# Shaping a minibinder against DNA polymerase III subunit chi

An exposed tryptophan dominates this site on DNA polymerase III subunit chi from Rhodospirillales. Its broad ring projects from a helix, with aspartates on one side and a proline-containing loop nearby. The binder facing it is a 63-residue minibinder with two helices.

Target sequence: MSEIGFYHLTRTGLAAALPALLGRTLAAGEKAVVVCADANQMAALDDTLWQADWLPHGTAQTPHPEWQPVYLTMTTENPAGARFLFRLGGAEAPEEGFARVFDLFDGNSEAETLAARQRWRAAKEAGHSLTYWKQEDNGWVKAG

Starting binder sequence: SEEEEIERIIEELKAMARAARKEVKKGKGSGSEAIERLDEAMDTSNYAAYLLAMYLLYRRRQR

Predicted complex (target, then binder):
Amino acid sequence: MSEIGFYHLTRTGLAAALPALLGRTLAAGEKAVVVCADANQMAALDDTLWQADWLPHGTAQTPHPEWQPVYLTMTTENPAGARFLFRLGGAEAPEEGFARVFDLFDGNSEAETLAARQRWRAAKEAGHSLTYWKQEDNGWVKAG
Amino acid sequence: SEEEEIERIIEELKAMARAARKEVKKGKGSGSEAIERLDEAMDTSNYAAYLLAMYLLYRRRQR
């Protein structure tokens, strides 16, 4: 069973929130797979991560994705053997095989919020350990 | 200090990777051997920076 955190984005978008969480992931000595909802989101995040402080990453288009600690994808590949999974915008990404899962959803989208609620209920029924994080002005606050 | 110098090397490697990426984006899909070599250099520089960062993390956990 995995630890699953649901991150309710209300103040900033993915371009600000994701690099911060990935930075903490790397500082903890862990690797991550980031599963994007669509190709436009993936391309935008690729640019964002190149501009962010210390976020080396790969995609299926890079020569050696297995070398990089962060892997951006729209599939379920895990070339570097990462233990952390980031699910963006409701992307289909099973939590099996990951120690921790970060489920990031847009709190300004009713559709994404309702879909995240359904994922929460399914994960609770499956026996995962769940935490809910609410975005505030000065960081993330645990709300459940 | 030794840690500060390693941090500078990490930043230099990141800068090299970013410079390579800029040129790779211009020439991606061209079939150019030079672009393919820069694409490899990009990954290598990122990987070296990552390994050095992990070494610093290891050092700090020993204290």

All structures and binding effects described here come from prediction, not measurement.

That tryptophan is target W50, and binder residues A17, R18, R21 and M42 initially surround it. The binder's first helix also offers positive charges to target D46, D47 and D53, while its second runs along target W54, P56, P63, H64 and W67. Each step edits the parent sequence, meaning the best binder so far.

## 1. D39→W + A53→D

On the binder's second helix, D39 rests against target P63 and A53 against target W54. The predicted effect on binding, judged against the parent sequence, is a large improvement, and both edits carry forward.

The new W39 spans target W50, T62 and P63, while binder D53 only grazes target W54. The binder shifts, and its R18 leaves target W50 for a salt bridge with target D53. A nonpolar side chain plausibly suits the proline better than a carboxylate does, though the paired edits prevent assigning credit.

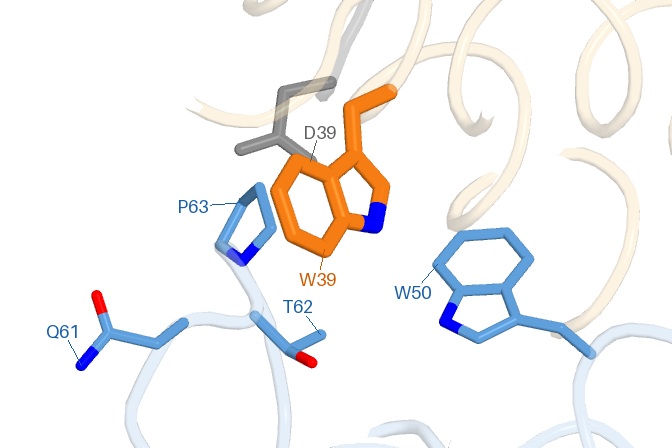
D39→W near target W50, Q61, T62 and P63, with the old side chain gray, the new one orange and target residues blue. Only one of the repeated predictions is pictured each time, with dashes for its possible hydrogen bonds; the discussion ignores those that don't recur across predictions.

## 2. M54→Y

Binder M54, on the second helix, lies against G29 in a target loop. The edit is predicted to be roughly binding-neutral, so the parent sequence stays.

Tyrosine keeps that contact, binder Y50 gains a hydrogen bond to the backbone of target G29, and binder L57 meets target A28. These additions bring no clear benefit, suggesting that this edge of the site contributes little.

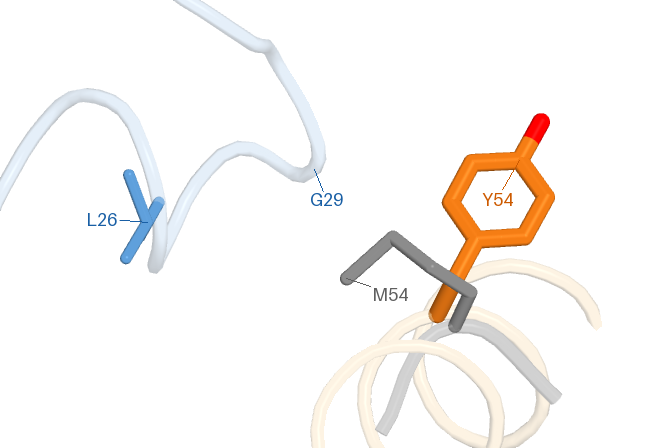
M54→Y beside target L26 and G29.

## 3. R21→A + K28→E

R21, on the binder's first helix, lies on target W50 and hydrogen-bonds to the backbone of target W50 and A52. K28, in the binder's loop, touches the same ring and pairs with target D46. The edited binder is expected to bind less avidly than the parent sequence and is set aside.

A21 still touches the ring but has no side-chain hydrogen bond donor, and E28 finds no lasting partner. Removing positive charge beside an acidic patch is a likely cost, to which either edit could contribute.

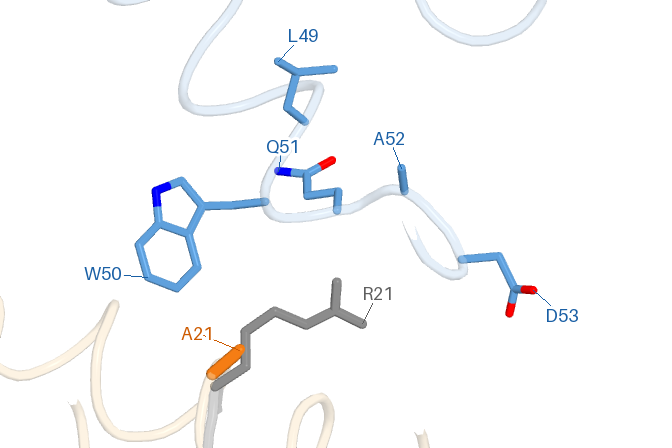
R21→A with target W50, A52 and D53.

## 4. R21→K + D43→W

Binder R21 holds target W50 and the nearby backbone, while D43, on the second helix, hydrogen-bonds to the backbone of target H64 and touches target W67. The thing to know about this pair is that it greatly weakens the predicted interaction. Neither edit is kept.

The variant cannot be placed reliably on the target, so its contacts are unknown. Tryptophan may be too bulky beside the loop, and lysine lacks arginine's flat, hydrogen-bonding guanidinium group.

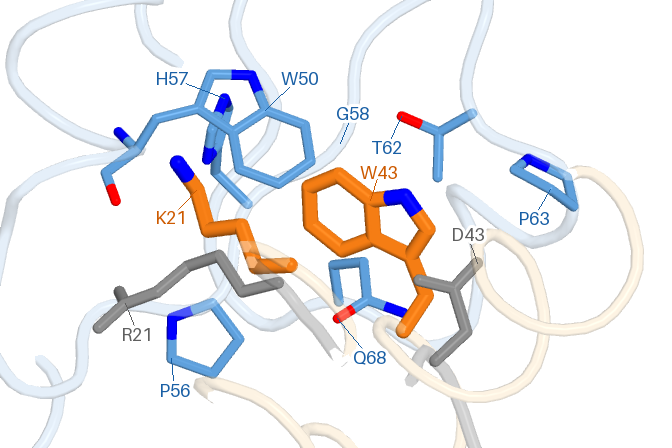
D43→W and R21→K, overlaid on the parent's pose, with target W50, P56, T62, P63 and Q68.

## 5. D43→G + A49→V + Y50→I + D53→Y

Along the binder's second helix, D43 meets target H64 and W67, A49 touches target W54, and Y50 lies against target K31 and P69. Binder D53 just brushes target W54. The computed effect on binding is a large reduction, and the parent sequence stands.

No dependable complex emerges. Glycine may loosen the helix, and the branched valine and isoleucine may fit poorly, but the individual effects cannot be separated.

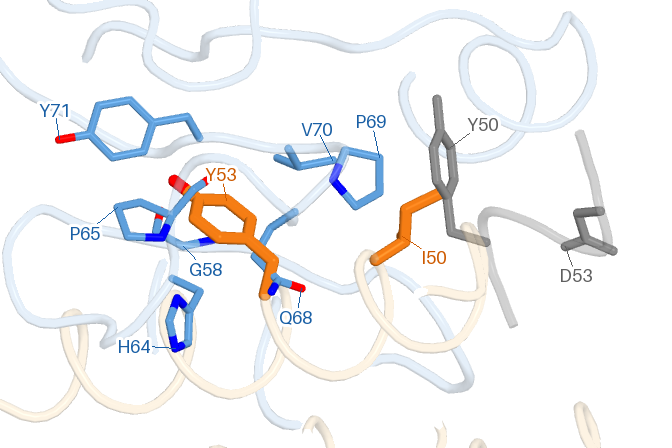
Y50→I and D53→Y, overlaid on the parent's pose, near target H64, Q68, P69 and Y71.

## 6. K14→R + R18→K

On the first helix, binder K14 touches target W54 and binder R18 forms a salt bridge with target D53. The swap is a predicted loss for binding and is dropped.

R14 takes over the salt bridge and bonds to the backbone of target A52 and D53, while K18 lies on target W50. Binder R21 gains salt bridges but loses a backbone bond, and binder K28 parts from target D46. This mixed exchange does not readily explain the loss, but conserving charge evidently does not guarantee an equivalent design.

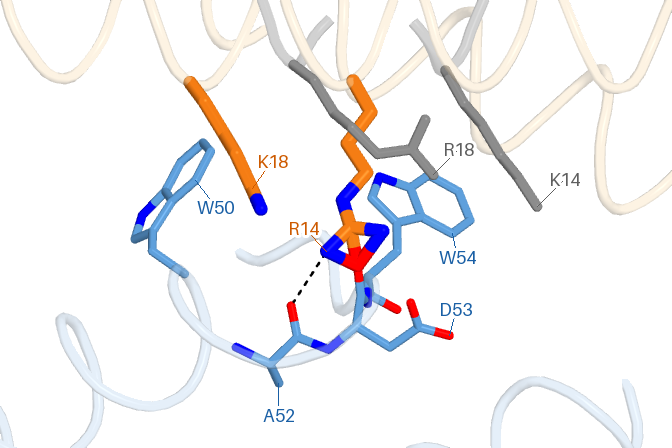
K14→R and R18→K with target W50, A52, D53 and W54.

## 7. W39→L

Binder W39 covers target W50, T62 and P63. With leucine there, the binder is expected to bind more avidly, and this variant becomes the parent sequence.

L39 touches only target P63. However, binder A17 and R18 return to target W50, with R18 regaining its backbone hydrogen bond there and giving up its salt bridge. Leucine probably covers the proline adequately while letting the first helix settle around the target's ring.

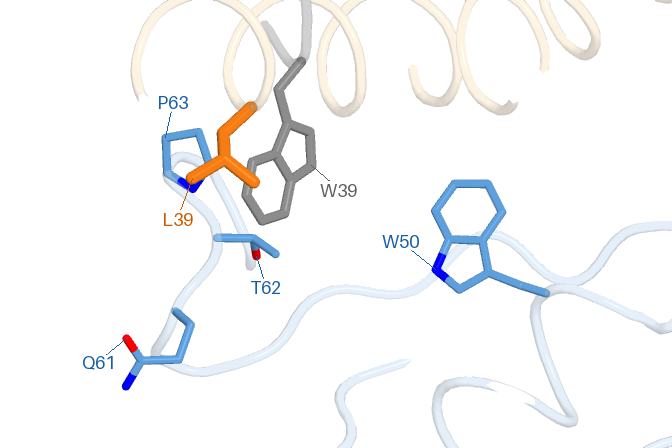
W39→L beside target W50, Q61, T62 and P63.

## 8. D43→Q + N46→L

Binder D43 now sits against target P63 and H64, with hydrogen bonds to target H64 and Q68. One turn along, binder N46 hydrogen-bonds to target W54 and touches target P56. In the prediction, these edits sharply weaken the interaction, and both are discarded.

Q43 lies against target T62 and P63, and L46 against target W50 and P56, but the hydrogen bonds disappear. Covering polar target groups without supplying partners is a likely penalty.

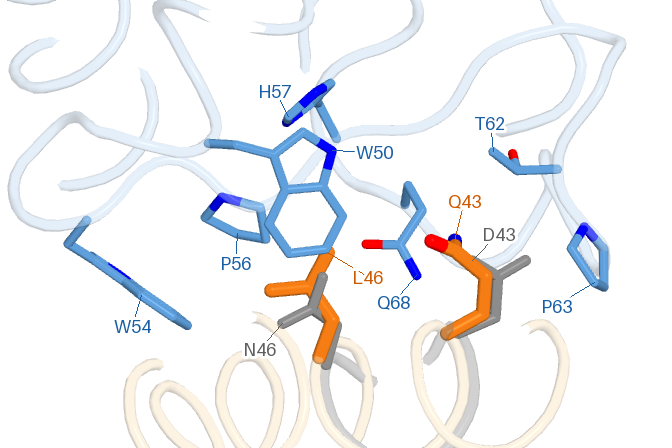
D43→Q and N46→L among target W50, W54, P56, T62 and P63.

## 9. R18→K + E23→R + D43→V + N46→Q

Binder R18 rests on target W50 and bonds to the backbone of target W50, A52 and D53, whereas E23, on the same binder helix, has no regular partner. Binder D43 and N46 engage the target around H64 and W54, respectively. The modelled effect is a large reduction in binding, leaving the parent sequence unchanged.

The placement is too uncertain to interpret. Lysine may fail to reproduce arginine's backbone bonds, but a failed combination does not condemn each of its members.

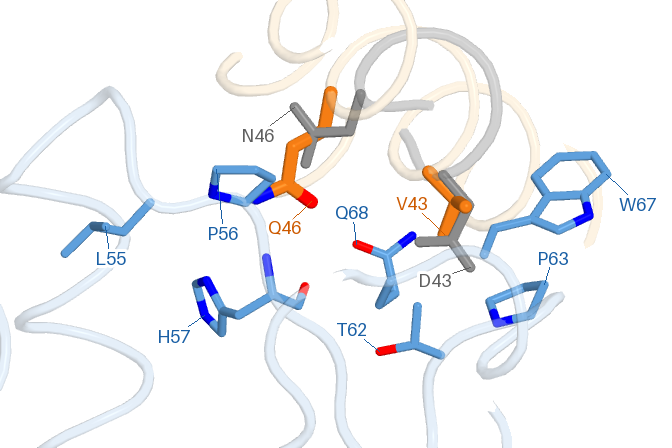
D43→V and N46→Q near target P56, H57, P63, W67 and Q68.

## 10. R21→M

In this parent, binder R21 lies across target W50 and forms salt bridges with target D46 and D47. R21→M is a large predicted loss for binding and is not retained.

No trustworthy arrangement results, but the single edit isolates the position. Methionine offers a long nonpolar chain without the charged tip, suggesting that pairing with the aspartates matters here.

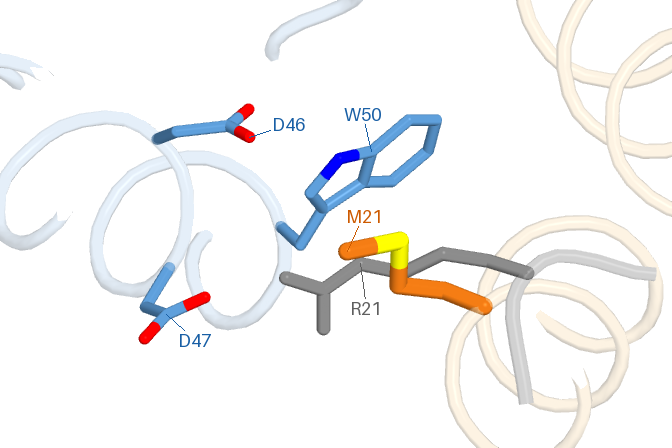
R21→M with target D46, D47 and W50.

## 11. E5→Q + E40→D

Binder E5, early in the first helix, makes no persistent contact, while E40, on the second, touches and hydrogen-bonds to target H64. The variant is expected to bind less avidly than the parent sequence, which stays.

Q5 remains uninvolved, and D40 only skims target P63 and H64. Aspartate is one carbon shorter than glutamate, so lost reach is the likelier explanation, although that edit is not tested alone.

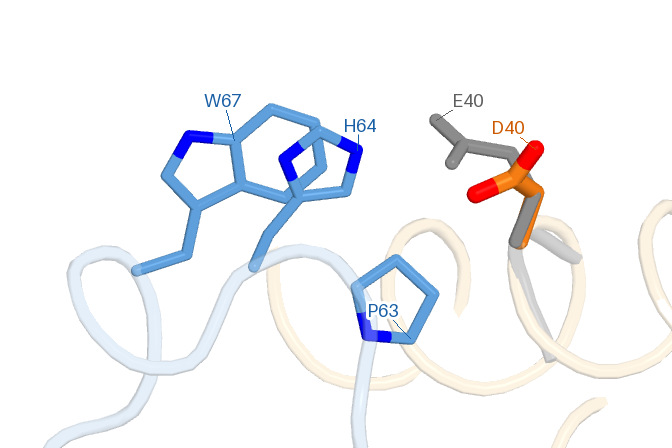
E40→D beside target P63, H64 and W67.

## 12. A17→F + D43→A + N46→M + Y47→W

Binder A17 touches target W50, and binder Y47 touches target W67. Binder D43 and N46 supply hydrogen bonds to the target's loops. Together, the edits severely weaken the computed interaction, and none carries forward.

Without a credible bound structure, reasons remain tentative. Larger rings may crowd the target's tryptophans, while alanine and methionine remove polar side chains.

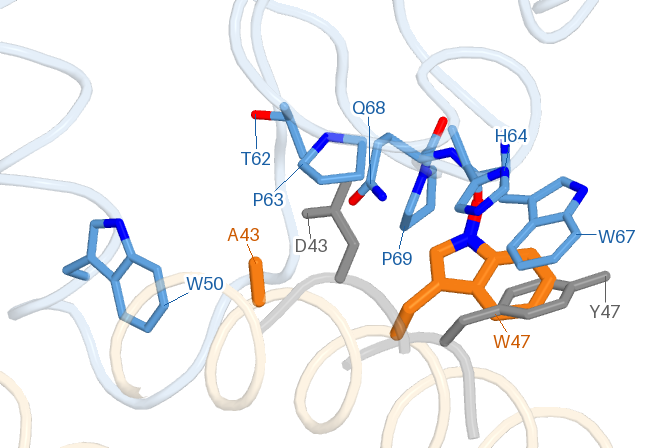
D43→A and Y47→W near target P63, H64, W67 and Q68.

## 13. K14→E + M42→R

Binder K14 lies against target W54, and M42, on the binder's second helix, against target W50. The predicted effect, relative to the parent sequence, is a steep reduction in binding, so the pair is dropped.

The binder finds no well-defined position. Glutamate may be repelled by target D53, and arginine may bring charge into a snug nonpolar contact.

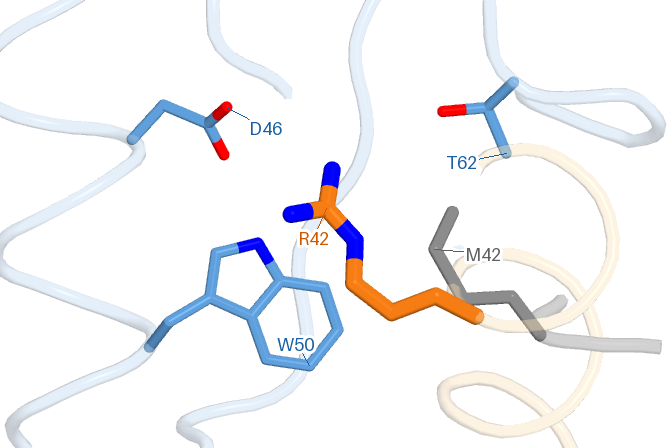
M42→R with target D46, W50 and T62.

## 14. R18→K + R21→M + K25→F + D43→E

Binder R18 and R21 flank target W50, binder R21 and K25 pair with target D47, and binder D43 bonds to the backbone of target H64. This set is a heavy loss for modelled binding, and the parent sequence is kept.

New contacts cannot be assigned with confidence. R21→M alone is very damaging in step 10 and could suffice here, so little can be inferred about its companions.

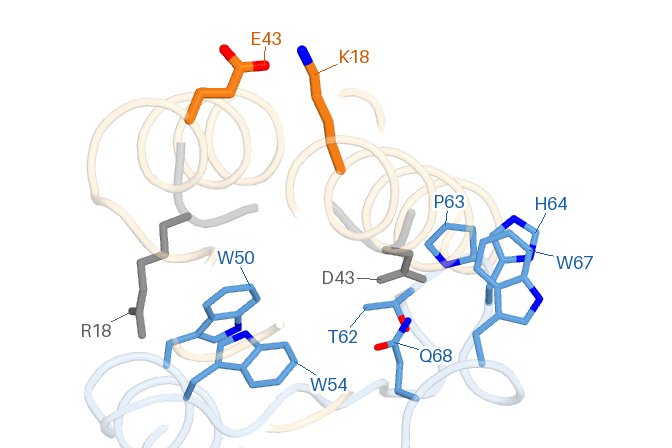
D43→E and R18→K, overlaid on the parent's pose, with target W50, W54, P63 and H64.

## 15. K26→E + D43→T + N46→Q + M54→Q

Binder K26, on the first helix, has no stable contact, and binder M54 only brushes target G29. Binder D43 engages target P63, H64 and Q68, while binder N46 meets target W54 and P56. The edited binder is predicted to bind more avidly, and all four edits enter the parent sequence.

T43 nestles against target T62, P63, H64 and W67. Q46 touches target W50, W54 and P56 and hydrogen-bonds to target Q68 and the backbone of target H57. Binder E26 and Q54 make little or no contact.

Glutamine's longer reach and threonine's compact, polar shape plausibly explain the gain, though neither is isolated. Q46 also appears in the unsuccessful step 9, so its company matters.

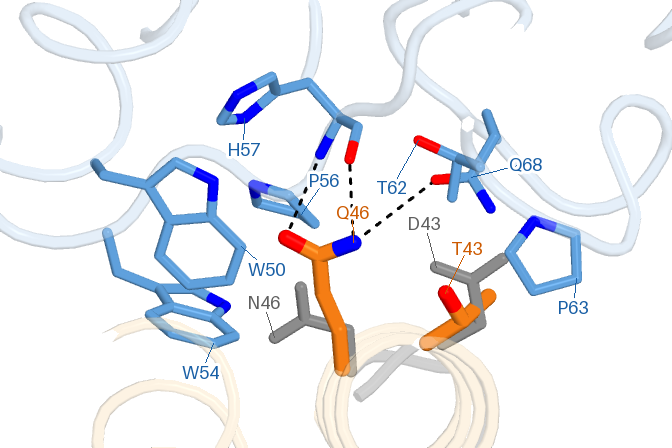
D43→T and N46→Q among target W50, W54, P56, H57, P63 and Q68.

## 16. R18→L + R61→P

Binder R18 touches target W50 and W54 and bonds to the target backbone at W50, A52 and D53. Near the end of the second helix, binder R61 bonds to the backbone of target A27. The main point about this pair is that it greatly weakens the predicted interaction, and it is set aside.

L18 retains only contact with target W50, and P61 has no settled partner. Lost backbone hydrogen bonds are a likely cause, and proline may also fray the helix.

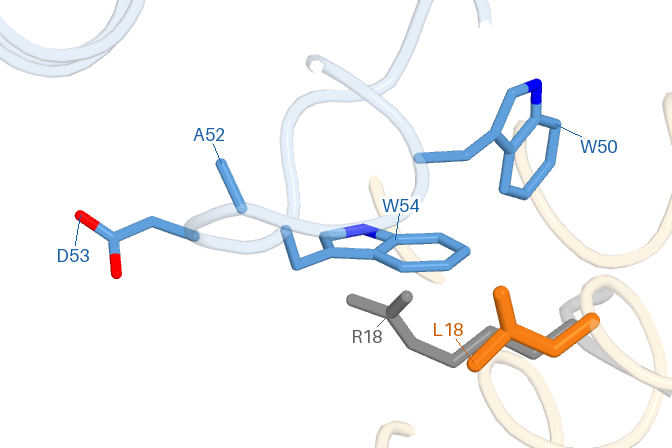
R18→L beside target W50, A52, D53 and W54.

## 17. M42→S + Q46→L

Binder M42 presses on target W50, while binder Q46 combines nonpolar contacts with hydrogen bonds to target H57 and Q68. The computed effect on binding is a large reduction, so the parent sequence remains.

S42 scarcely reaches the ring. L46 still touches target W50, W54 and P56 but loses the hydrogen bonds, echoing step 8. Thinner packing and unsatisfied polar groups may both contribute.

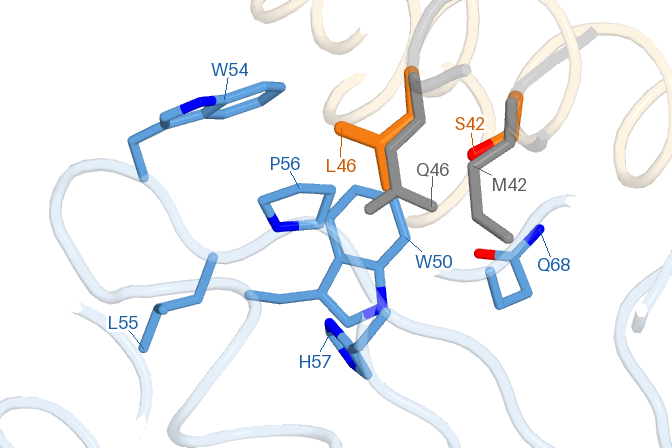
Q46→L and M42→S with target W50, W54, P56, H57 and Q68.

## What the target asks of a binder

The best design overall comes from step 15: SEEEEIERIIEELKAMARAARKEVKEGKGSGSEAIERLLEAMTTSQYAAYLLDQYLLYRRRQR

It differs from the start by K26→E + D39→L + D43→T + N46→Q + A53→D + M54→Q. Its predicted binding is far better, and its interface is modelled with confidence.

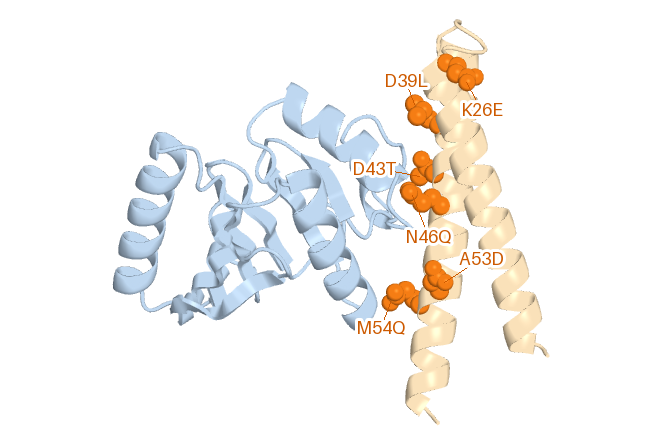
The final complex, with the target pale blue, the binder pale orange and side chains that differ from the start as orange spheres.

The predictions favor a binder that surrounds target W50 while satisfying the polar groups beside it. On the first helix, that means arginine at 18 for the target's backbone and arginine at 21 for target D46 and D47. The best design also keeps a small residue at 17 and lysines at 14 and 25.

On the second helix, they favor leucine over tryptophan at 39, glutamate at 40 to reach target H64, and methionine at 42 against target W50. Compact threonine at 43 together with hydrogen-bonding glutamine at 46 suits the target's loops, with the binder's tyrosines at 47 and 50 covering target W67 and P69. Only binder positions 21, 39 and 54 are tested alone, so the other preferences are less certain.

The predictions disfavor stripping positive charge from the first helix's contact face, treating lysine as a substitute for arginine, placing long or bulky side chains at binder position 43, and trading hydrogen bonds at binder positions 18 and 46 for purely nonpolar contact.